# Mutating a nanobody against a BrnT family toxin

The target was a BrnT family toxin from Rhodobacterales.

Target sequence: MRFSWDEAKREAVLAKHGIDFVDILPMFAGRLLVIPSHRDEPRWLAIGMVDGLEYAVVFTRRGDELRLISARRAKRNERRHYHAHEP

Starting nanobody, numbered sequentially along the chain: EVQLVESGGGLVQPGGSLRLSCTTSTSLSSIQLMGWYRQAPGKQRELVASISNEGSTNYADSMKGRFTISRDNARNTVFLEMNNLTTEDTAVYYCNAFLVNRALRLLDYWGQGTQVTVSS

Folding the sequences together gives this model.
Amino acid sequence: MRFSWDEAKREAVLAKHGIDFVDILPMFAGRLLVIPSHRDEPRWLAIGMVDGLEYAVVFTRRGDELRLISARRAKRNERRHYHAHEP
Amino acid sequence: EVQLVESGGGLVQPGGSLRLSCTTSTSLSSIQLMGWYRQAPGKQRELVASISNEGSTNYADSMKGRFTISRDNARNTVFLEMNNLTTEDTAVYYCNAFLVNRALRLLDYWGQGTQVTVSS
């Protein structure tokens, strides 16, 4: 699985949320809850785990790469959904 | 495991048309993104067109206006209509399915490819 992102967005997310896109990539090798996140283009919200913590990542598909758009810690409801059922 | 079977490739003259089909072993509504890619000799594989399970489409800039992707959920089939073909469209065309499998892993599945050859 190959990944890409806008470097300026990576820096902005790190400054705002304390999350570096590079550090959350292992999330995509594990179990994911994946929800459509945009009606006009194929974007999804992925909920998954890295090192015991839940993250929420907006991504799209660019060619054969996953392009990360934003990242944050998962919200309480998102964590509950992730752990309660598998879609 | 999702299986993808492409068909519809072949030899065609410049200016001609072809319709490629990709039939999946699972419901199209469960696949986040279906796509057509192509690879010409000595080149990297490139996106041609994609369509989401919600119907959103995306086209590589060089294919806009000539190629159309569509889907038929009842037949679990995605199509690529290719018009006004040139020798530069000669490539192996691959179907791709991008989805969350039953183990909740985000994965790609690829067909074996179908050859399209545009020649006089």

None of these binders was made or assayed; every structure and binding effect is a computed prediction.

## Trial 1

We began with p.Leu33Gly in CDR1, plus p.Leu104Arg and p.Asp108Gln in CDR3. The nanobody's Leu33 had rested on target Pro42, Trp44 and Arg61. Leu104 had touched target Arg31 and made a backbone hydrogen bond with target Leu32, while Asp108 had formed a salt bridge with Arg61.

The trio was expected to hurt binding badly. No reliable pose emerged, and any of the changes could have been responsible.

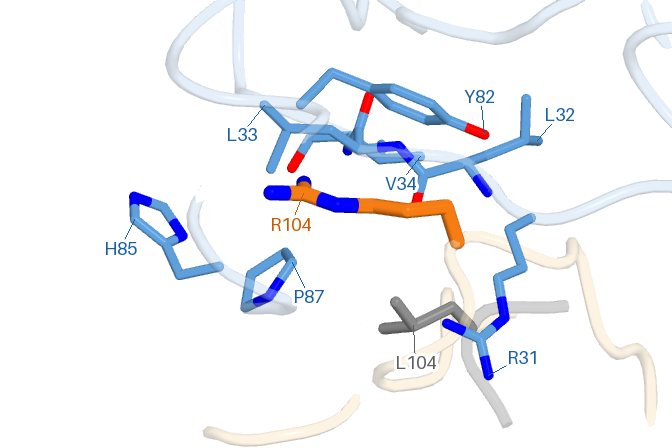
Here p.Leu104Arg is overlaid on the earlier pose near target Arg31 and Leu32, with the old side chain gray, the new one orange and the target blue. Each close-up shows one of several predicted models, with close polar atoms joined by dashes; the text follows the consensus of the predictions, so the two can differ.

## Trial 2

Next, p.Asp108Glu lengthened the acid paired with target Arg61.

This was expected to hurt. The salt bridge survived and binder Leu104 reached target His85, but binder Leu106 lost target Phe59. The longer side chain may have nudged CDR3 out of register.

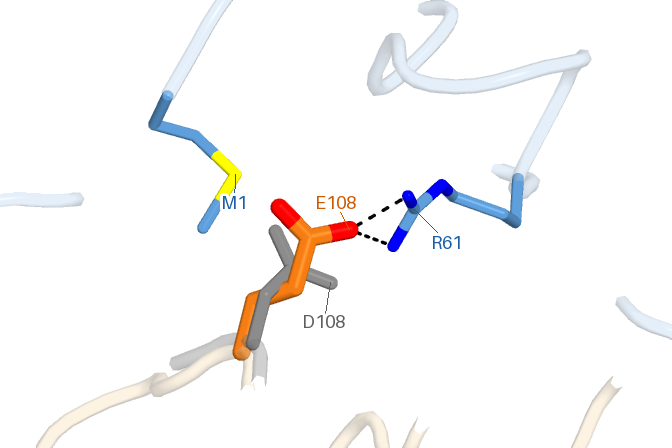
The p.Asp108Glu mutation appears beside target Met1 and Arg61.

## Trial 3

With p.Leu104Thr, a smaller, polar residue replaced the leucine lying against target Arg31 and Leu32.

The change was expected to hurt severely, and the complex could not be modelled confidently. Threonine branches right beside the backbone, which might have disturbed the hydrogen bond to target Leu32.

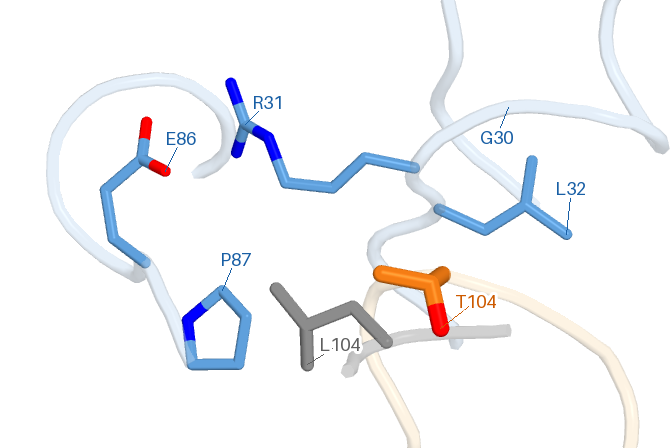
Target Gly30, Arg31 and Leu32 are shown around p.Leu104Thr.

## Trial 4

In CDR3, p.Val100Leu enlarged a side chain that touched target Val34.

It was expected to help, and this variant became the current lead. Leu100 kept the Val34 contact, and binder Leu104 gained target His85. Leucine's extra reach probably suited this hydrophobic spot on the target's strand.

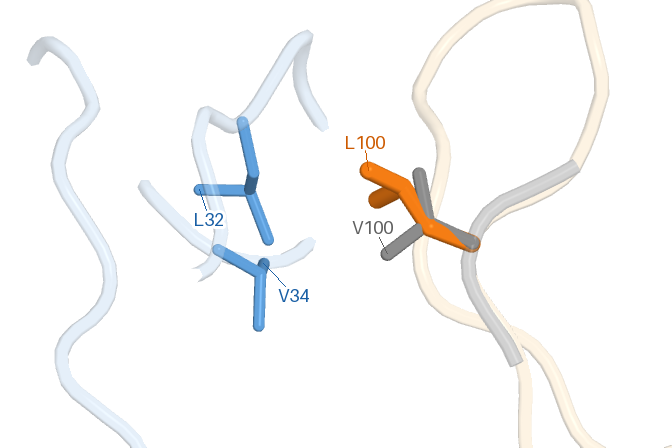
This view shows p.Val100Leu with target Leu32 and Val34.

## Trial 5

Here p.Ser56Ile came with p.Phe98Tyr and p.Asp108Leu. Ser56, in CDR2, had grazed the target's Arg39–Glu41 loop. Phe98, in CDR3, had sat against target Trp44, Phe59 and Arg61, and Asp108 had paired with Arg61.

Compared with the current lead, the set was expected to hurt greatly. No dependable pose was found. Losing the salt bridge or pushing a hydroxyl into a largely hydrophobic patch could each have contributed.

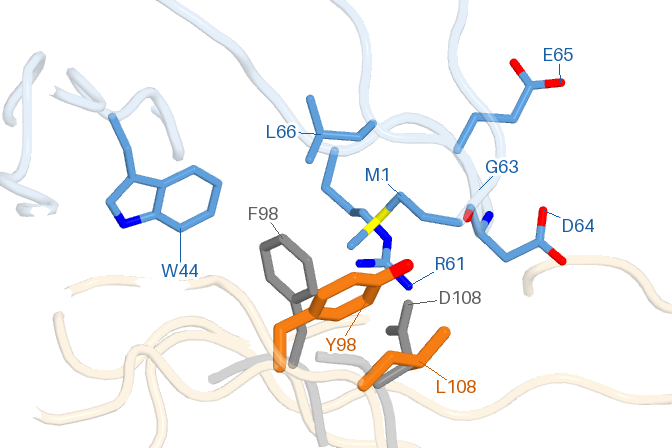
Overlaid on the earlier pose, p.Phe98Tyr and p.Asp108Leu appear with target Trp44, Arg61 and Leu66.

## Trial 6

We then combined p.Glu54Asp, p.Ser56Asn and p.Leu100Arg. Both CDR2 residues had only skimmed the target, around Pro36 and Arg39–Glu41, whereas Leu100 had leaned on target Val34.

These mutations were expected to hurt considerably, and the docking became uncertain. A charge against hydrophobic Val34 was a plausible cause, though it was not tried alone.

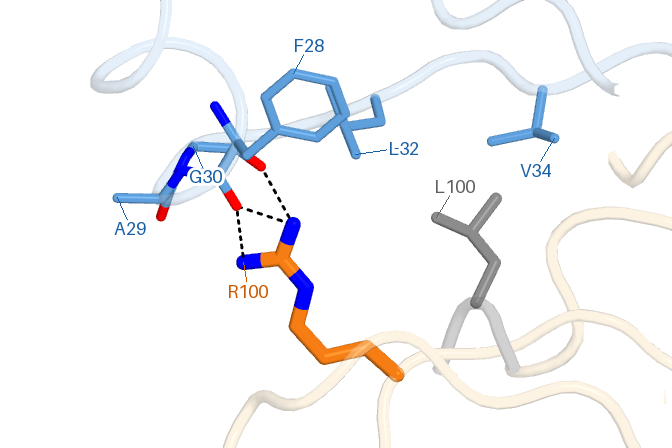
The p.Leu100Arg mutation is drawn near target Leu32 and Val34.

## Trial 7

On its own, p.Leu104Ile altered a residue that now touched target Arg31 and His85–Pro87 while bonding to the backbone of target Leu32.

Modest as the swap looked, it was expected to hurt heavily, leaving no trustworthy pose. Isoleucine shares threonine's branching, so shape near the backbone seemed to matter more than hydrophobicity.

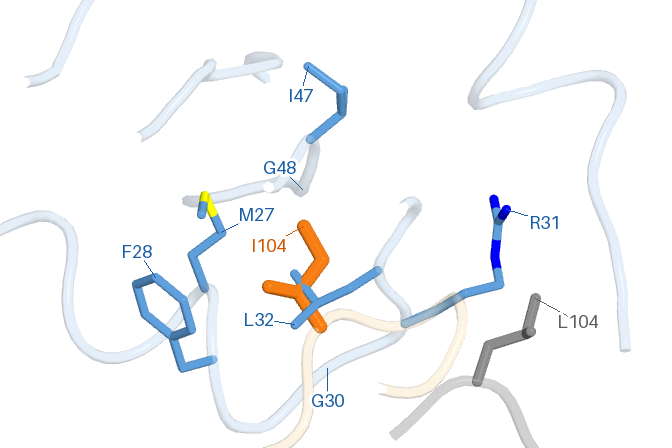
Placed on the earlier pose, p.Leu104Ile is shown with target Gly30, Arg31 and Leu32.

## Trial 8

This trial joined p.Gln32Glu, p.Leu104Phe and p.Arg105Ser. Gln32, in CDR1, had touched target Trp44, and Leu104 had lain along target Arg31 and Leu32. Arg105 had hydrogen-bonded to the backbone of target Ala29 and covered Gly30 and Arg31.

Together they were expected to hurt markedly. Without a credible pose, the cause stayed unclear, although two neighbouring CDR3 contacts had been altered at once.

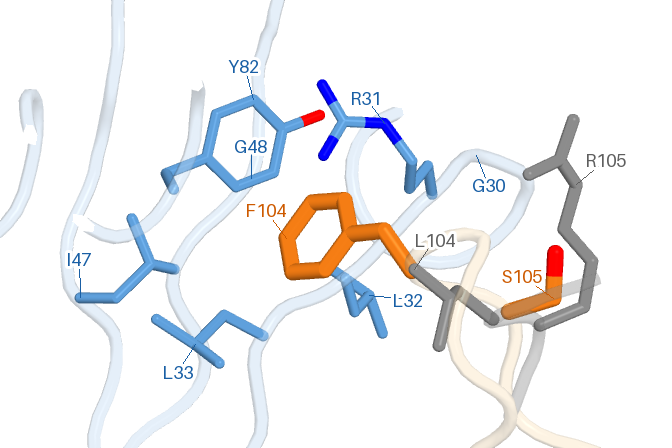
Superimposed on the earlier pose, p.Leu104Phe and p.Arg105Ser lie near target Gly30, Arg31 and Leu32.

## Trial 9

Now p.Gln32Glu was accompanied by p.Ser56Glu and p.Leu106Ile. Gln32 had met target Trp44, Ser56 had brushed Arg39–Glu41, and Leu106 had nestled against target Leu32 and Phe59.

The combination was expected to hurt a great deal and gave no convincing complex. Glu56 might have repelled target Asp40 and Glu41, or Ile106 might have fitted poorly.

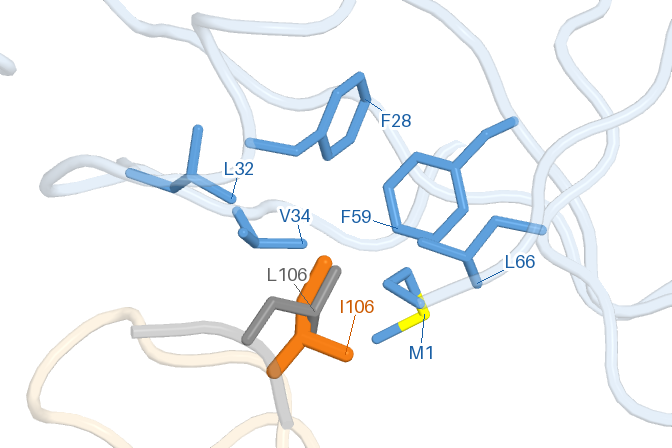
Target Phe28, Leu32 and Phe59 are drawn around p.Leu106Ile.

## Trial 10

The next variant carried p.Gln32Ile, p.Ala103Gly and p.Leu104Gly. Gln32 had contacted target Trp44, and Ala103 had just reached target Pro87. Leu104 had touched target Arg31 and His85–Pro87, besides making its backbone bond.

This was expected to hurt substantially, and no pose was reliable. Adjacent glycines may have loosened CDR3 too much, or isoleucine may have been awkward beside Trp44.

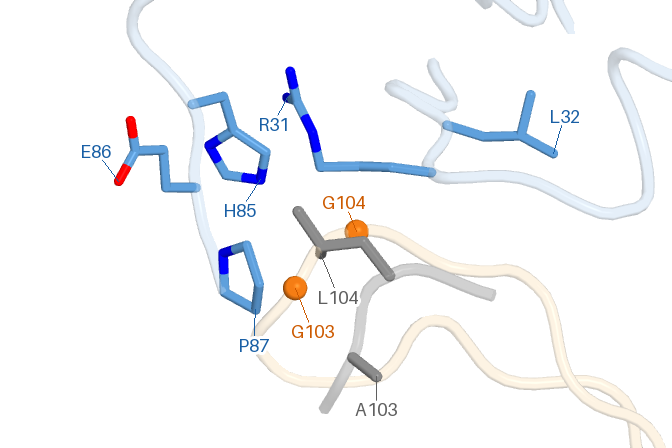
On the earlier pose, p.Leu104Gly and p.Ala103Gly appear near target Arg31, Leu32 and Pro87.

## Trial 11

Here p.Leu104Gly was grouped with p.Ser56Ala and p.Arg102Lys. Leu104 had the contacts just described, Ser56 had skirted target Arg39–Glu41, and Arg102 had grazed target Pro87.

The group was expected to help, and all three mutations entered the current lead. Ala56 settled against target Asp40, Glu41 and Pro42, while Lys102 still only grazed Pro87. Gly104 gave up the side-chain packing but kept the backbone bond to target Leu32. Binder Arg105 gained packing on target Ala29, and Leu106 on Phe28.

Small residues perhaps let both loops sit closer, though no single mutation could be credited. Glycine at 104 alone evidently did not explain trial 10.

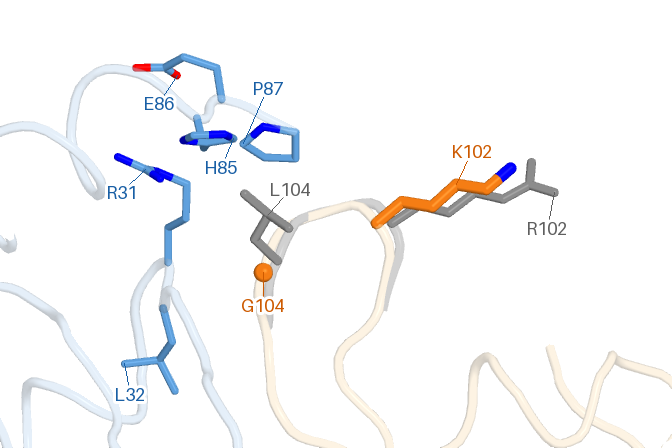
Target Arg31, Leu32 and Pro87 are shown with p.Leu104Gly and p.Arg102Lys.

## Trial 12

The reversal p.Lys102Arg concerned a residue in only fleeting contact with target Pro87.

It was expected to make little difference, so the current lead kept lysine. Arg102 made no stable contact, suggesting that the previous gain came from positions 56, 104 or both.

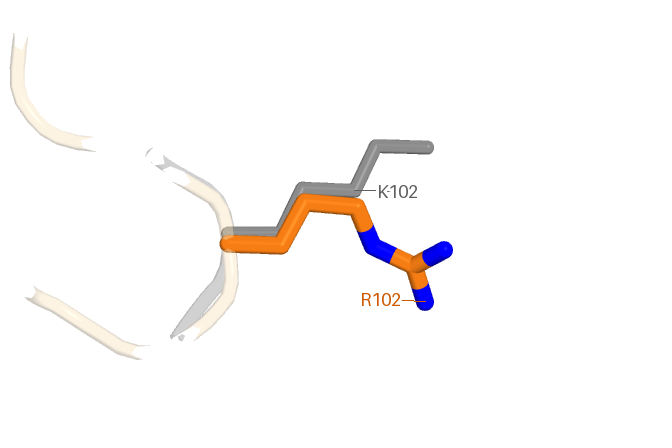
The p.Lys102Arg mutation is shown with no target residue close enough to draw.

## Trial 13

We moved on to p.Asn58Tyr, p.Arg105Asp and p.Asp108Glu. Asn58, in CDR2, had brushed target Arg61, the salt-bridge partner of Asp108. Arg105 had held target Ala29 and Gly30.

These were expected to hurt sharply, with no secure pose. Glu108 had already been unfavourable alone, and reversing the charge at 105 may have added to the cost.

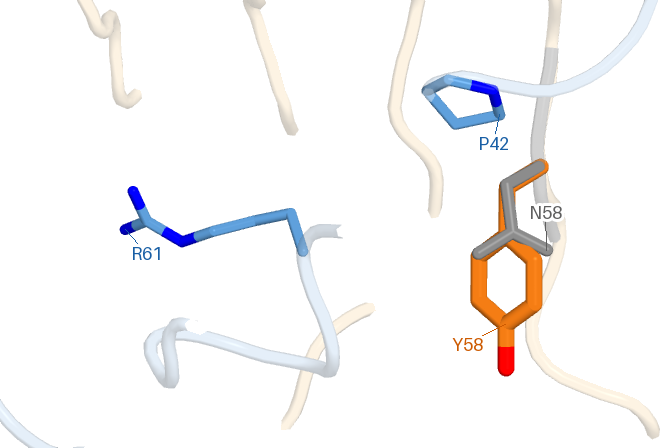
Laid over the earlier pose, p.Asn58Tyr appears beside target Pro42 and Arg61.

## Trial 14

This variant combined p.Leu33Tyr, p.Leu100Pro and p.Ala103Ser. Binder Leu33 had touched target Pro42, Trp44 and Arg61, Leu100 had covered Val34, and Ala103 had skimmed Arg31 and Pro87.

It was expected to hurt profoundly, and its placement was uncertain. Proline could have distorted CDR3, or tyrosine could have crowded Trp44.

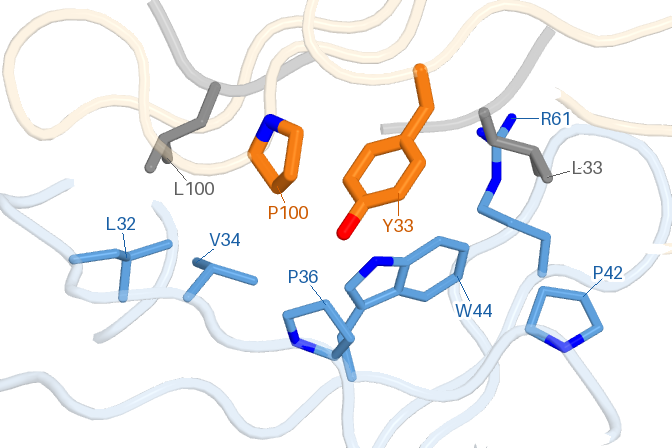
Target Val34, Pro42, Trp44 and Arg61 are drawn with p.Leu33Tyr and p.Leu100Pro.

## Trial 15

Within CDR1 came p.Ser30Gly, p.Gln32Leu and p.Leu33Asp. Ser30 had no lasting target contact, Gln32 had touched target Trp44, and Leu33 had spanned Pro42, Trp44 and Arg61.

The three were expected to help and were carried into the current lead. Binder Leu32 bridged target Val34 and Trp44, Asp33 retained only Trp44, and Gly30 stayed clear. Binder Phe98 also regained target Leu66. Better hydrophobic coverage from position 32 was a plausible reason, but it was not isolated.

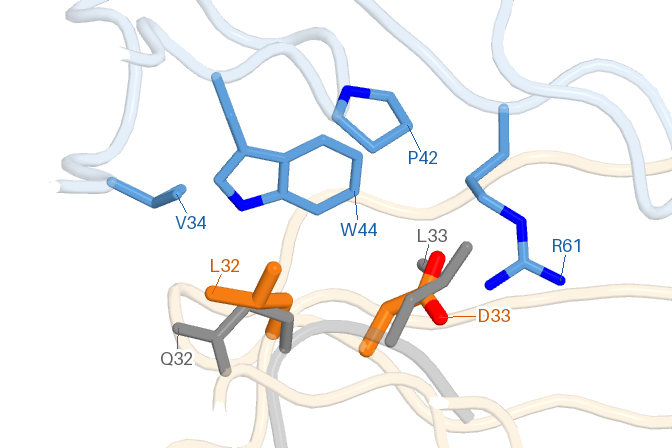
Here p.Leu33Asp and p.Gln32Leu appear with target Val34, Pro42, Trp44 and Arg61.

## Trial 16

Back in CDR3, we tried p.Phe98Leu, p.Leu100Ile and p.Arg105Asn. Phe98 had lain against target Phe59, Arg61 and Leu66, Leu100 against Val34, and Arg105 against Gly30 while bonding to Ala29.

This set was expected to hurt. Leu98 lost Phe59, Ile100 kept Val34, and Asn105 bonded to the Gly30 backbone instead. New contacts from binder Asn96 to target Arg61 and binder Trp110 to target Asp64 did not compensate. The missing aromatic ring may have mattered.

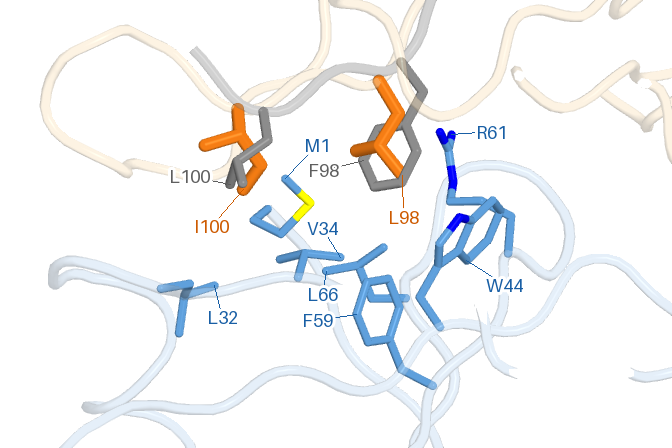
Target Val34, Phe59, Arg61 and Leu66 are shown around p.Phe98Leu and p.Leu100Ile.

## Trial 17

Here p.Asp33Glu accompanied p.Ser52Phe and p.Leu106Phe. Asp33 had touched target Trp44, Ser52 in CDR2 had grazed Pro42 and Trp44, and Leu106 had rested on target Phe28, Leu32 and Phe59.

The larger residues were expected to hurt strongly. Glu33 formed a salt bridge with Arg61, Phe52 pressed on Pro42 and Trp44, and Phe106 added target Met1, Val34 and Leu66. Yet binder Leu32 lost Val34, Glu54 lost Pro36, and Phe98 lost Phe59. The added bulk probably displaced existing contacts.

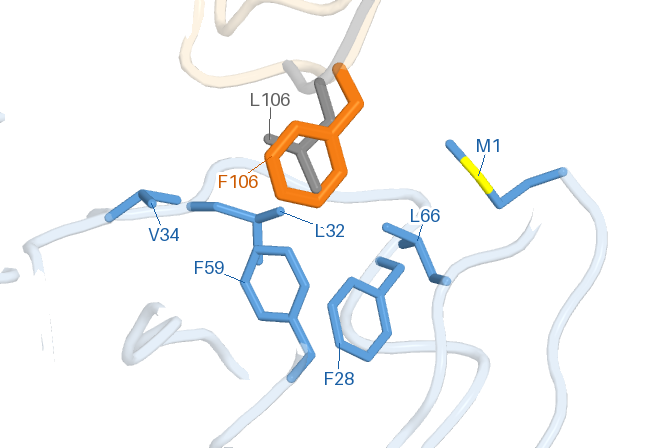
The p.Leu106Phe mutation is shown among target Met1, Phe28, Leu32, Val34, Phe59 and Leu66.

## What this target wants from a binder

The best design came from trial 15. It carried p.Ser30Gly, p.Gln32Leu, p.Leu33Asp, p.Ser56Ala, p.Val100Leu, p.Arg102Lys and p.Leu104Gly. Its interface was confidently modelled, and it was expected to bind far better than the start.

Final sequence: EVQLVESGGGLVQPGGSLRLSCTTSTSLSGILDMGWYRQAPGKQRELVASISNEGATNYADSMKGRFTISRDNARNTVFLEMNNLTTEDTAVYYCNAFLLNKAGRLLDYWGQGTQVTVSS

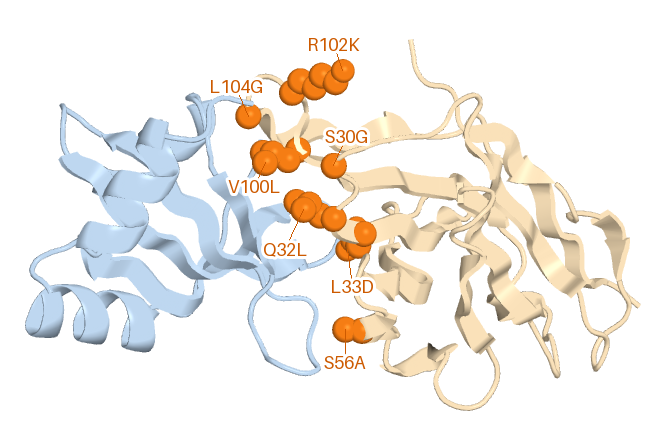
The final complex shows the target in pale blue, the nanobody in pale orange and its mutated side chains as orange spheres.

The predictions favored hydrophobic coverage of the target's strands and nearby helix: binder Leu32 on Val34 and Trp44, Leu100 on Val34, Phe98 on Phe59, Arg61 and Leu66, and Leu106 on target Phe28, Leu32 and Phe59. Of these choices, only leucine at 100 was tried alone.

They also favored keeping the polar anchors. Binder Asp108 paired with target Arg61, Arg105 bonded to the Ala29 backbone, and framework Tyr37, never varied, bonded to Arg61 and Gly63. Small residues suited the best design at 56, against the target's Glu41–Pro42 loop, and at 104, where the backbone met target Leu32.

The clearest things to avoid were threonine or isoleucine at 104 and glutamate at 108. Grouped mutations also cautioned against arginine or proline at 100, replacing Arg105, and adding several bulkier residues at once, even when they made new contacts.